The target is a DUF1573 domain-containing protein.

Target sequence: MKKLLLLGLILFAGANLAKAQSAEFKFEKEVHDFGKIKEGVVATYDFKFTNVGDEPLIITNVTAPCGCTVPKWTKEPVKKGETGIVTVSYNSAGRPMPFNKNVTITSNTKTPTKVLYIKGEVEPATKPAGK

Starting antibody Fv, numbered sequentially along each chain: VH: QVQLQQSGAELVKPGASVKLSCKASGYDINEYALYWVKQRPGQGLEWIGEILPIIDYTNFNEKFKSKATLTVDKSSSTAYMQLSSLTSEDSAVYYCTRIGIPQYWGQGTLVTVSA VL: DIQMTQSPASLSVSVGETVTITCRASENIDKILAWYQQKQGKSPQLLVYAADYLADGVPSRFSGSGSGTQYSLKINSLQSEDFGSYYCQHDFDRPVTFGGGTKLEIK

Structure prediction before any mutation:
Amino acid sequence: MKKLLLLGLILFAGANLAKAQSAEFKFEKEVHDFGKIKEGVVATYDFKFTNVGDEPLIITNVTAPCGCTVPKWTKEPVKKGETGIVTVSYNSAGRPMPFNKNVTITSNTKTPTKVLYIKGEVEPATKPAGK
Amino acid sequence: QVQLQQSGAELVKPGASVKLSCKASGYDINEYALYWVKQRPGQGLEWIGEILPIIDYTNFNEKFKSKATLTVDKSSSTAYMQLSSLTSEDSAVYYCTRIGIPQYWGQGTLVTVSA
Amino acid sequence: DIQMTQSPASLSVSVGETVTITCRASENIDKILAWYQQKQGKSPQLLVYAADYLADGVPSRFSGSGSGTQYSLKINSLQSEDFGSYYCQHDFDRPVTFGGGTKLEIK
Repeated sequence: MKKLLLLGLILFAGANLAKAQSAEFKFEKEVHDFGKIKEGVVATYDFKFTNVGDEPLIITNVTAPCGCTVPKWTKEPVKKGETGIVTVSYNSAGRPMPFNKNVTITSNTKTPTKVLYIKGEVEPATKPAGK
Repeated sequence: QVQLQQSGAELVKPGASVKLSCKASGYDINEYALYWVKQRPGQGLEWIGEILPIIDYTNFNEKFKSKATLTVDKSSSTAYMQLSSLTSEDSAVYYCTRIGIPQYWGQGTLVTVSA
Repeated sequence: DIQMTQSPASLSVSVGETVTITCRASENIDKILAWYQQKQGKSPQLLVYAADYLADGVPSRFSGSGSGTQYSLKINSLQSEDFGSYYCQHDFDRPVTFGGGTKLEIK
């Protein structure tokens, strides 16, 4: 009786903790291709996600590798089954070249470091000197 | 025709604050980044910071992070920079510039801090 | 922070001469470099971006070159309207920084 009851409580508590422990991202897309964009514009895309986990989803930070790529994100906790957004902007001015940039999301999810990608080709506004 | 029209010269006392304006016309202020640039008399150019109005993002040179605040009123297409706790080191011409191709600059606002 | 070292600090030259101004970045800036002209009492104006692209309306006597950490602005057949100050600037990372400037004076 005591061993079986204790095992039952441990398994029940363990199963409940495991099933209720985390938030979880489900993104519609994790890569966005802007295609060809005209040089000079700030190109912006919203990466939408749903929290498919059991805990409120909290994004603690989003970082980018350069000042050319600027993230913005839902700051409030995202409840189970609700949606949030990670917006990524790329400043194409002075960058007349193909790009492939990432942003890194830090969160309380099972994937504590999640990466999203943007890419595209910047059409030059002017010609290079001597060409 | 794109134009950045900046507010007039300011003569202010040490310790005061000043709010400079930069009115954008001829384009949608949300489409481009704006930089603010400082130039002391006879000196070079310093980047203060940037604003991306479309996402309400600001970023600052660390030396100006406690000095400057950047905002945009989208309904009036006007960018603002507030400078706080003014000292003689803040006496300069301040430019707003729309970063893009073409690139446009305001005419500059002279701020003079004098006891 | 990326430091931009610009030289020379000043030049005194005659109309018709060729001028070269140089700019060194403290680390690779991958050609994300601009050149500005500023005439006395006026706002800066963009001349060159991405190291070697001329901005619209800039005369072809101006040209930019370079890569990595070393960049140059060249002015062929200097005109009297070319006097003023010249600045390089990177926009590769934050903070954005400018070179110290070159004052170009006409003899």

All structures and effects on binding described here were predicted by computation rather than measured.

## Mutant 1

Heavy-chain isoleucine 101 was changed to glutamate and light-chain isoleucine 32 to phenylalanine. The former had rested against target Glu39 and Ala125, the latter against target Arg95. Predicted affinity was higher, and this mutant became the parent sequence, the basis for further edits and comparisons.

Glu101 kept the Ala125 contact and hydrogen-bonded to Glu39 through its backbone, while Phe32 reached target Met97 as well as Arg95. The broad ring probably covered these long side chains better, although the two edits were not tested separately.

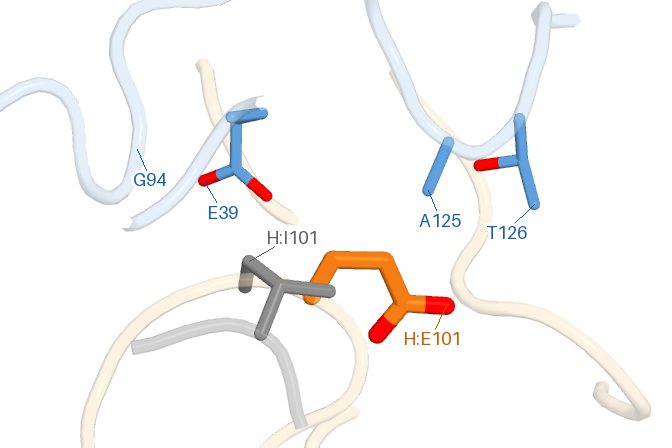
Heavy-chain isoleucine 101 (gray) to glutamate (orange), with target Glu39, Gly94, Ala125 and Thr126 in blue. The close-ups each come from a single predicted structure, whose polar contacts are dashed; a bond that most other predictions lack is treated as absent in the text.

## Mutant 2

Heavy-chain glutamate 31, which shared a backbone hydrogen bond with target Val42, was changed to lysine. Predicted affinity was essentially unchanged, so the parent sequence stayed. Lys31 made the same bond, and a contact between backbones would be expected to tolerate a reversal of side-chain charge.

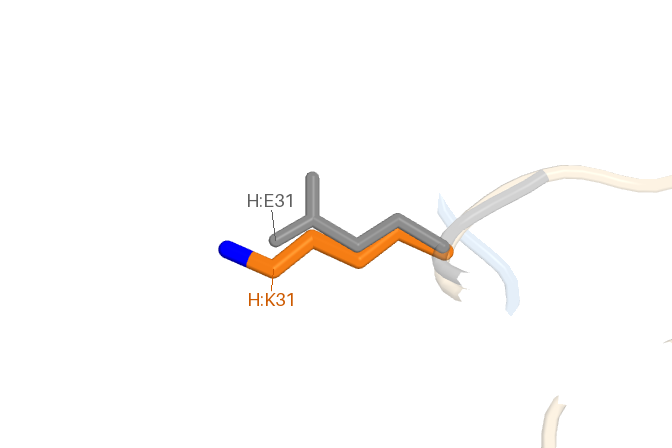
Heavy-chain glutamate 31 to lysine, with no target residue near enough to show.

## Mutant 3

The edits were heavy-chain aspartate 56 to histidine and light-chain alanine 55 to glutamine. Asp56 had only grazed target Lys72, and Ala55 had no lasting contact. The pair gave lower predicted affinity and was dropped.

Neither new residue engaged the target, and heavy-chain Glu101 now lay near the similarly charged target Glu39. That repulsion, or a lost attraction to Lys72, may have contributed.

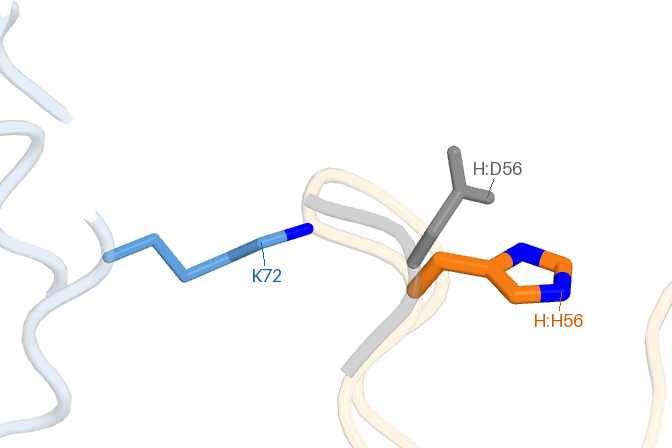
Heavy-chain aspartate 56 to histidine, with target Lys72.

## Mutant 4

In CDR-L3, light-chain aspartate 91 was changed to asparagine. Its backbone had been hydrogen-bonded to target Arg95. With this single edit predicted affinity was higher, and it joined the parent sequence.

Asn91 kept that bond and added one to the backbone of target Ala93, while heavy-chain Ile54 came against target Thr44. An amide can donate a hydrogen bond, so it probably suited this stretch of backbone better than a carboxylate of the same reach.

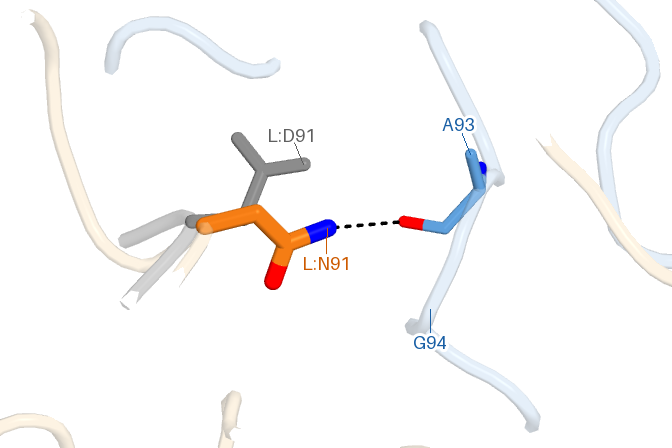
Light-chain aspartate 91 to asparagine, with target Ala93 and Gly94.

## Mutant 5

Heavy-chain tyrosine 32 was changed to tryptophan and heavy-chain isoleucine 55 to threonine. Tyr32 had lain against target Gly40 and Val41; Ile55 had touched target Val70 and made a backbone hydrogen bond to target Lys72. Predicted affinity hardly moved, and neither edit was kept.

Trp32 covered the same residues, suggesting that another aromatic ring could serve. Thr55 kept the bond but leaned on Lys72, while heavy-chain Leu52 took up contact with Val70, perhaps compensating.

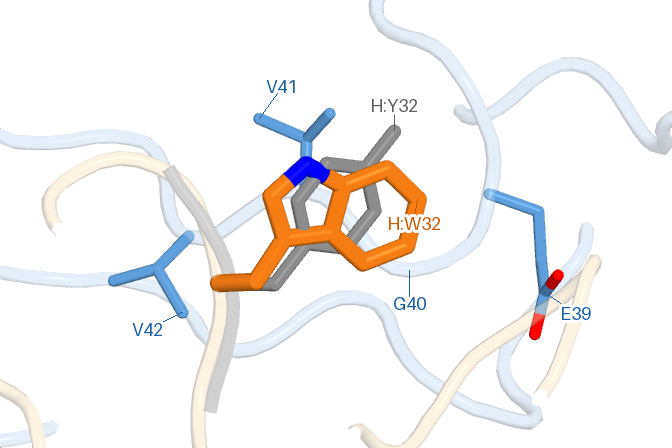
Heavy-chain tyrosine 32 to tryptophan, with target Glu39, Gly40, Val41 and Val42.

## Mutant 6

Light-chain phenylalanine 32, which covered target Arg95 and Met97, was changed to serine. Predicted affinity was much lower, and phenylalanine stayed.

Ser32 scarcely reached Arg95 and missed Met97. Among other shifts, light-chain Phe92 lost its backbone hydrogen bond to Arg95. A small polar side chain apparently could not replace the ring's packing against this target loop.

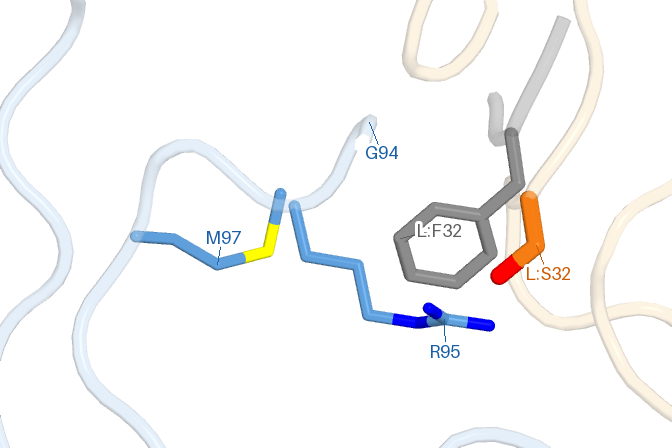
Light-chain phenylalanine 32 to serine, with target Gly94, Arg95 and Met97.

## Mutant 7

This mutant combined heavy-chain isoleucine 55 to leucine with light-chain lysine 31 to phenylalanine. Ile55 had contacted target Val70 and Lys72, whereas Lys31 had no regular partner. Predicted affinity came out lower, and both edits were discarded.

Leu55 touched target Val70, Lys72, Thr87 and Ser89 but lost the backbone hydrogen bond to Lys72. Phe31 found no partner. Wider packing may not have repaid the lost bond, though either edit could have been responsible.

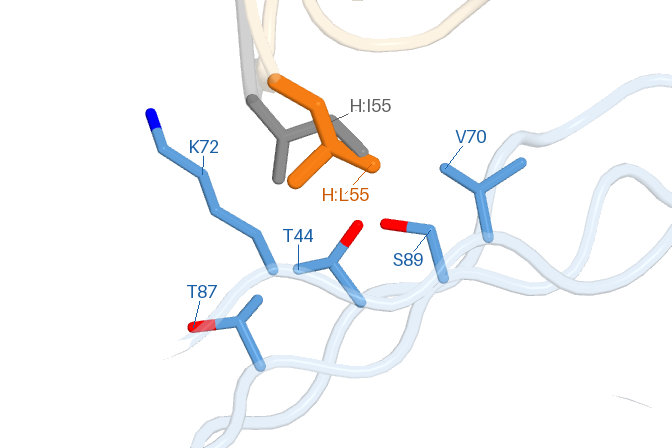
Heavy-chain isoleucine 55 to leucine, with target Thr44, Val70, Lys72, Thr87 and Ser89.

## Mutant 8

Heavy-chain glutamate 101 was changed to arginine and light-chain lysine 31 to glutamate. Glu101 had bonded to target Glu39 through its backbone; Lys31 had made no consistent contact. Predicted affinity was about the same, leaving the parent sequence in place.

Arg101 formed a salt bridge with Glu39 and touched target Ala125, while Glu31 remained unengaged. Exposed salt bridges often gain little over contact with water, which may explain the result.

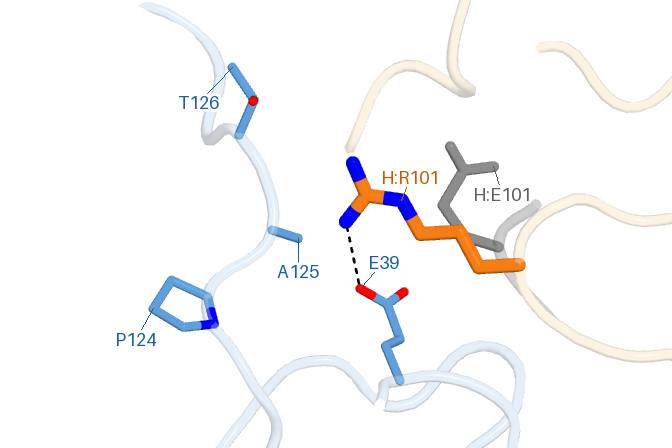
Heavy-chain glutamate 101 to arginine, with target Glu39, Pro124, Ala125 and Thr126.

## Mutant 9

Heavy-chain tyrosine 32 to histidine was paired with light-chain phenylalanine 32 to serine. The tyrosine had covered target Gly40 and Val41, the phenylalanine target Arg95 and Met97. The mutant had lower predicted affinity and was set aside.

His32 preserved the packing and added a hydrogen bond to the Gly40 backbone, but Ser32 lost hold of the target. Given mutant 6, the serine was the likelier cause.

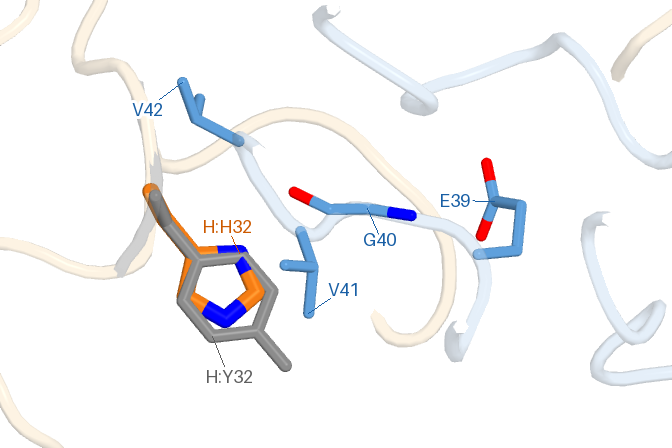
Heavy-chain tyrosine 32 to histidine, with target Glu39, Gly40, Val41 and Val42.

## Mutant 10

Heavy-chain tyrosine 32 to histidine was next combined with light-chain asparagine 91 to glutamate. Tyr32 had rested on target Gly40 and Val41, and Asn91 had bonded to target Ala93 and Arg95. No clear change in predicted affinity followed, and neither edit was adopted.

His32 again bonded to Gly40, while Glu91 kept only the backbone bond to Arg95. One gained bond may have offset one lost, or the longer glutamate may have placed its charge more comfortably than aspartate had.

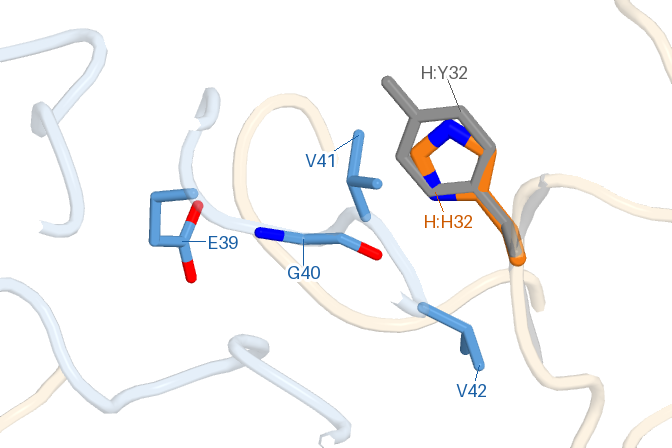
Heavy-chain tyrosine 32 to histidine, beside target residues Glu39 through Val42.

## Mutant 11

Heavy-chain glutamate 31 to lysine was tried again, now with light-chain Asn91 present. Glu31 had still been paired, backbone to backbone, with target Val42. Predicted affinity again held level, and glutamate remained. The bond survived, reinforcing the inference that this side chain mattered little.

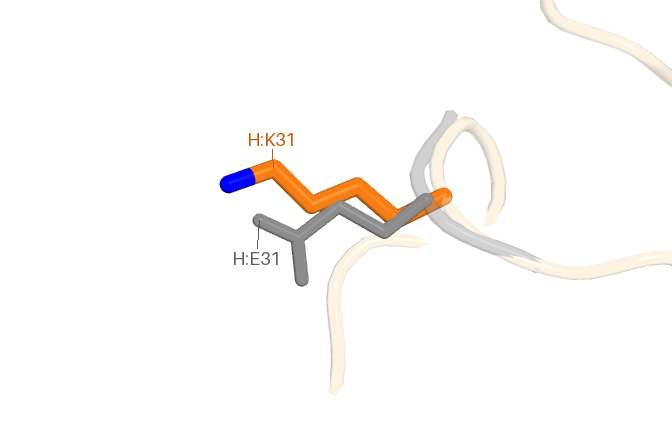
Heavy-chain glutamate 31 to lysine, with no target residue close enough to appear.

## Mutant 12

Heavy-chain isoleucine 99 was changed to valine and light-chain phenylalanine 92 to lysine. Ile99 had touched target Ala93, and the Phe92 backbone had bonded to target Arg95. Together the edits gave higher predicted affinity, and both entered the parent sequence.

Val99 and Lys92 made the same contacts as their predecessors, so the contacts neither explained the gain nor showed which edit produced it.

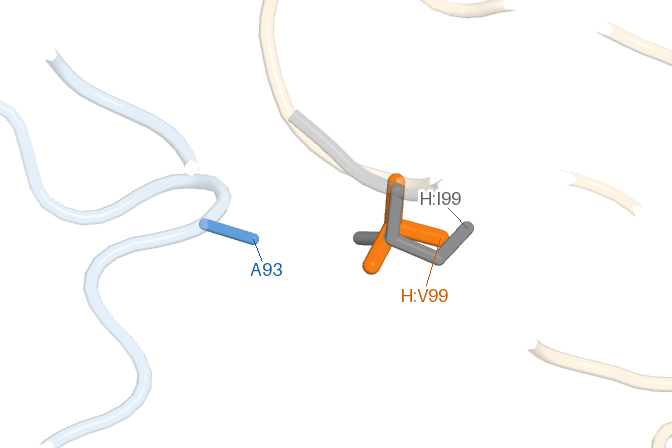
Heavy-chain isoleucine 99 to valine, with target Ala93.

## Mutant 13

Two heavy-chain edits were made, tyrosine 32 to leucine and tyrosine 57 to aspartate. Tyr32 had lain on target Gly40 and Val41, Tyr57 on target Val70. Predicted affinity was far lower, and both tyrosines were retained.

Leu32 touched only Gly40, and Asp57 traded Val70 for contact and a salt bridge with target Lys72. The charge pair probably could not make up for lost aromatic packing on the two valines, although each edit's share was unknown.

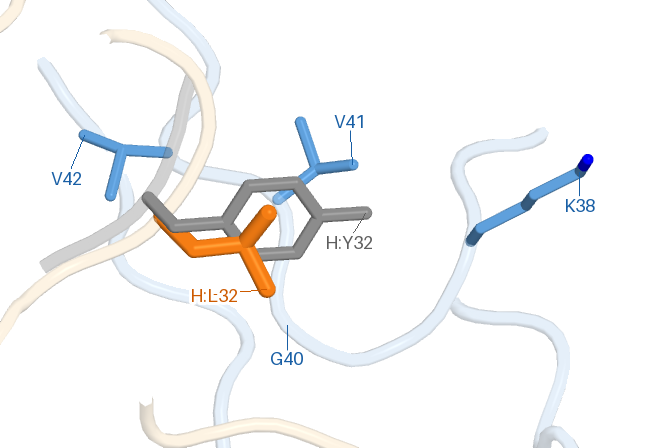
Heavy-chain tyrosine 32 to leucine, with target Lys38, Gly40, Val41 and Val42.

## Mutant 14

Heavy-chain leucine 52 was changed to glutamate and light-chain aspartate 56 to alanine. Leu52 had pressed against target Val42, and Asp56 had just brushed target Thr126. Predicted affinity was comparable to that of the parent sequence, which was kept.

Glu52 still touched Val42 and hydrogen-bonded to target Ser89, while Ala56 stayed peripheral. The new bond may have balanced the cost of bringing a charge beside a nonpolar residue.

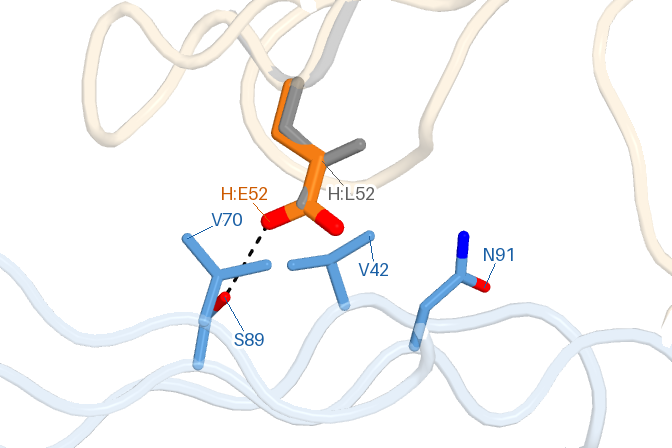
Heavy-chain leucine 52 to glutamate, with target Val42, Val70, Ser89 and Asn91.

## Mutant 15

The light-chain edits were leucine 54 to phenylalanine and asparagine 91 to tyrosine. Leu54 had no persistent contact, while Asn91 had bonded to target Ala93 and Arg95. Much lower predicted affinity resulted, and the pair was rejected.

Phe54 did not engage the target. Tyr91 kept the Arg95 bond but gave up Ala93 to lie against target Gly94 and bond to its backbone. Light-chain Tyr53 lost target Pro124, and heavy-chain Ile54 lost target Thr44. The bulky ring at 91 may have shifted the antibody's seating, though an effect of Phe54 could not be excluded.

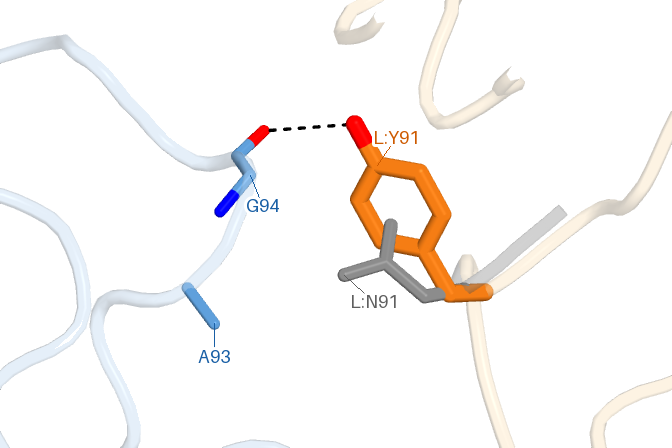
Light-chain asparagine 91 to tyrosine, with target Ala93 and Gly94.

## The resulting design

Mutant 12 was the best overall, with much higher predicted affinity than the starting antibody and a confidently modelled interface. It had acquired heavy-chain Val99 and Glu101 and light-chain Phe32, Asn91 and Lys92.

Final sequence: VH: QVQLQQSGAELVKPGASVKLSCKASGYDINEYALYWVKQRPGQGLEWIGEILPIIDYTNFNEKFKSKATLTVDKSSSTAYMQLSSLTSEDSAVYYCTRVGEPQYWGQGTLVTVSA VL: DIQMTQSPASLSVSVGETVTITCRASENIDKFLAWYQQKQGKSPQLLVYAADYLADGVPSRFSGSGSGTQYSLKINSLQSEDFGSYYCQHNKDRPVTFGGGTKLEIK

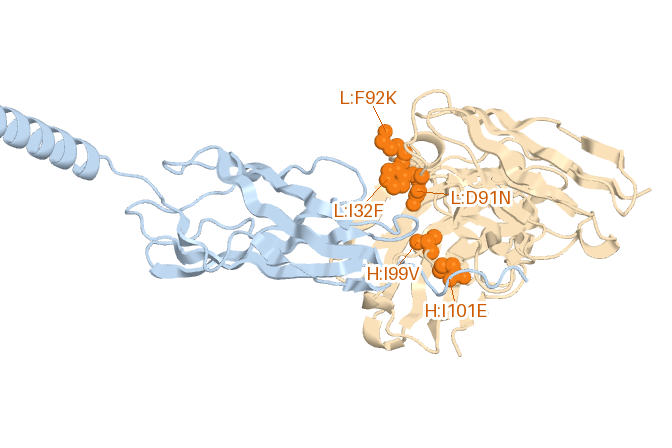
The final complex, with the target pale blue, the antibody pale orange and the side chains that differ from the start as orange spheres.

The predictions most clearly favored a close fit to the target loop from Ala93 to Met97, with an aromatic ring at light-chain 32 and a compact amide at light-chain 91. Light-chain Tyr49, Ala50 and Tyr53 surrounded target Pro96, but were never varied. Heavy-chain Val99 and light-chain Lys92 were favored as a pair.

Across target Gly40, Val41, Val70 and Lys72, paired edits suggested keeping aromatic rings at heavy-chain 32 and 57, and a beta-branched residue that preserves the backbone bond at heavy-chain 55. Heavy-chain 31 and 101 appeared to accept either charge. The predictions disfavored serine at light-chain 32 and, less certainly, a bulky ring at light-chain 91, removal of heavy-chain Asp56, and the exchange of aromatic packing for a salt bridge.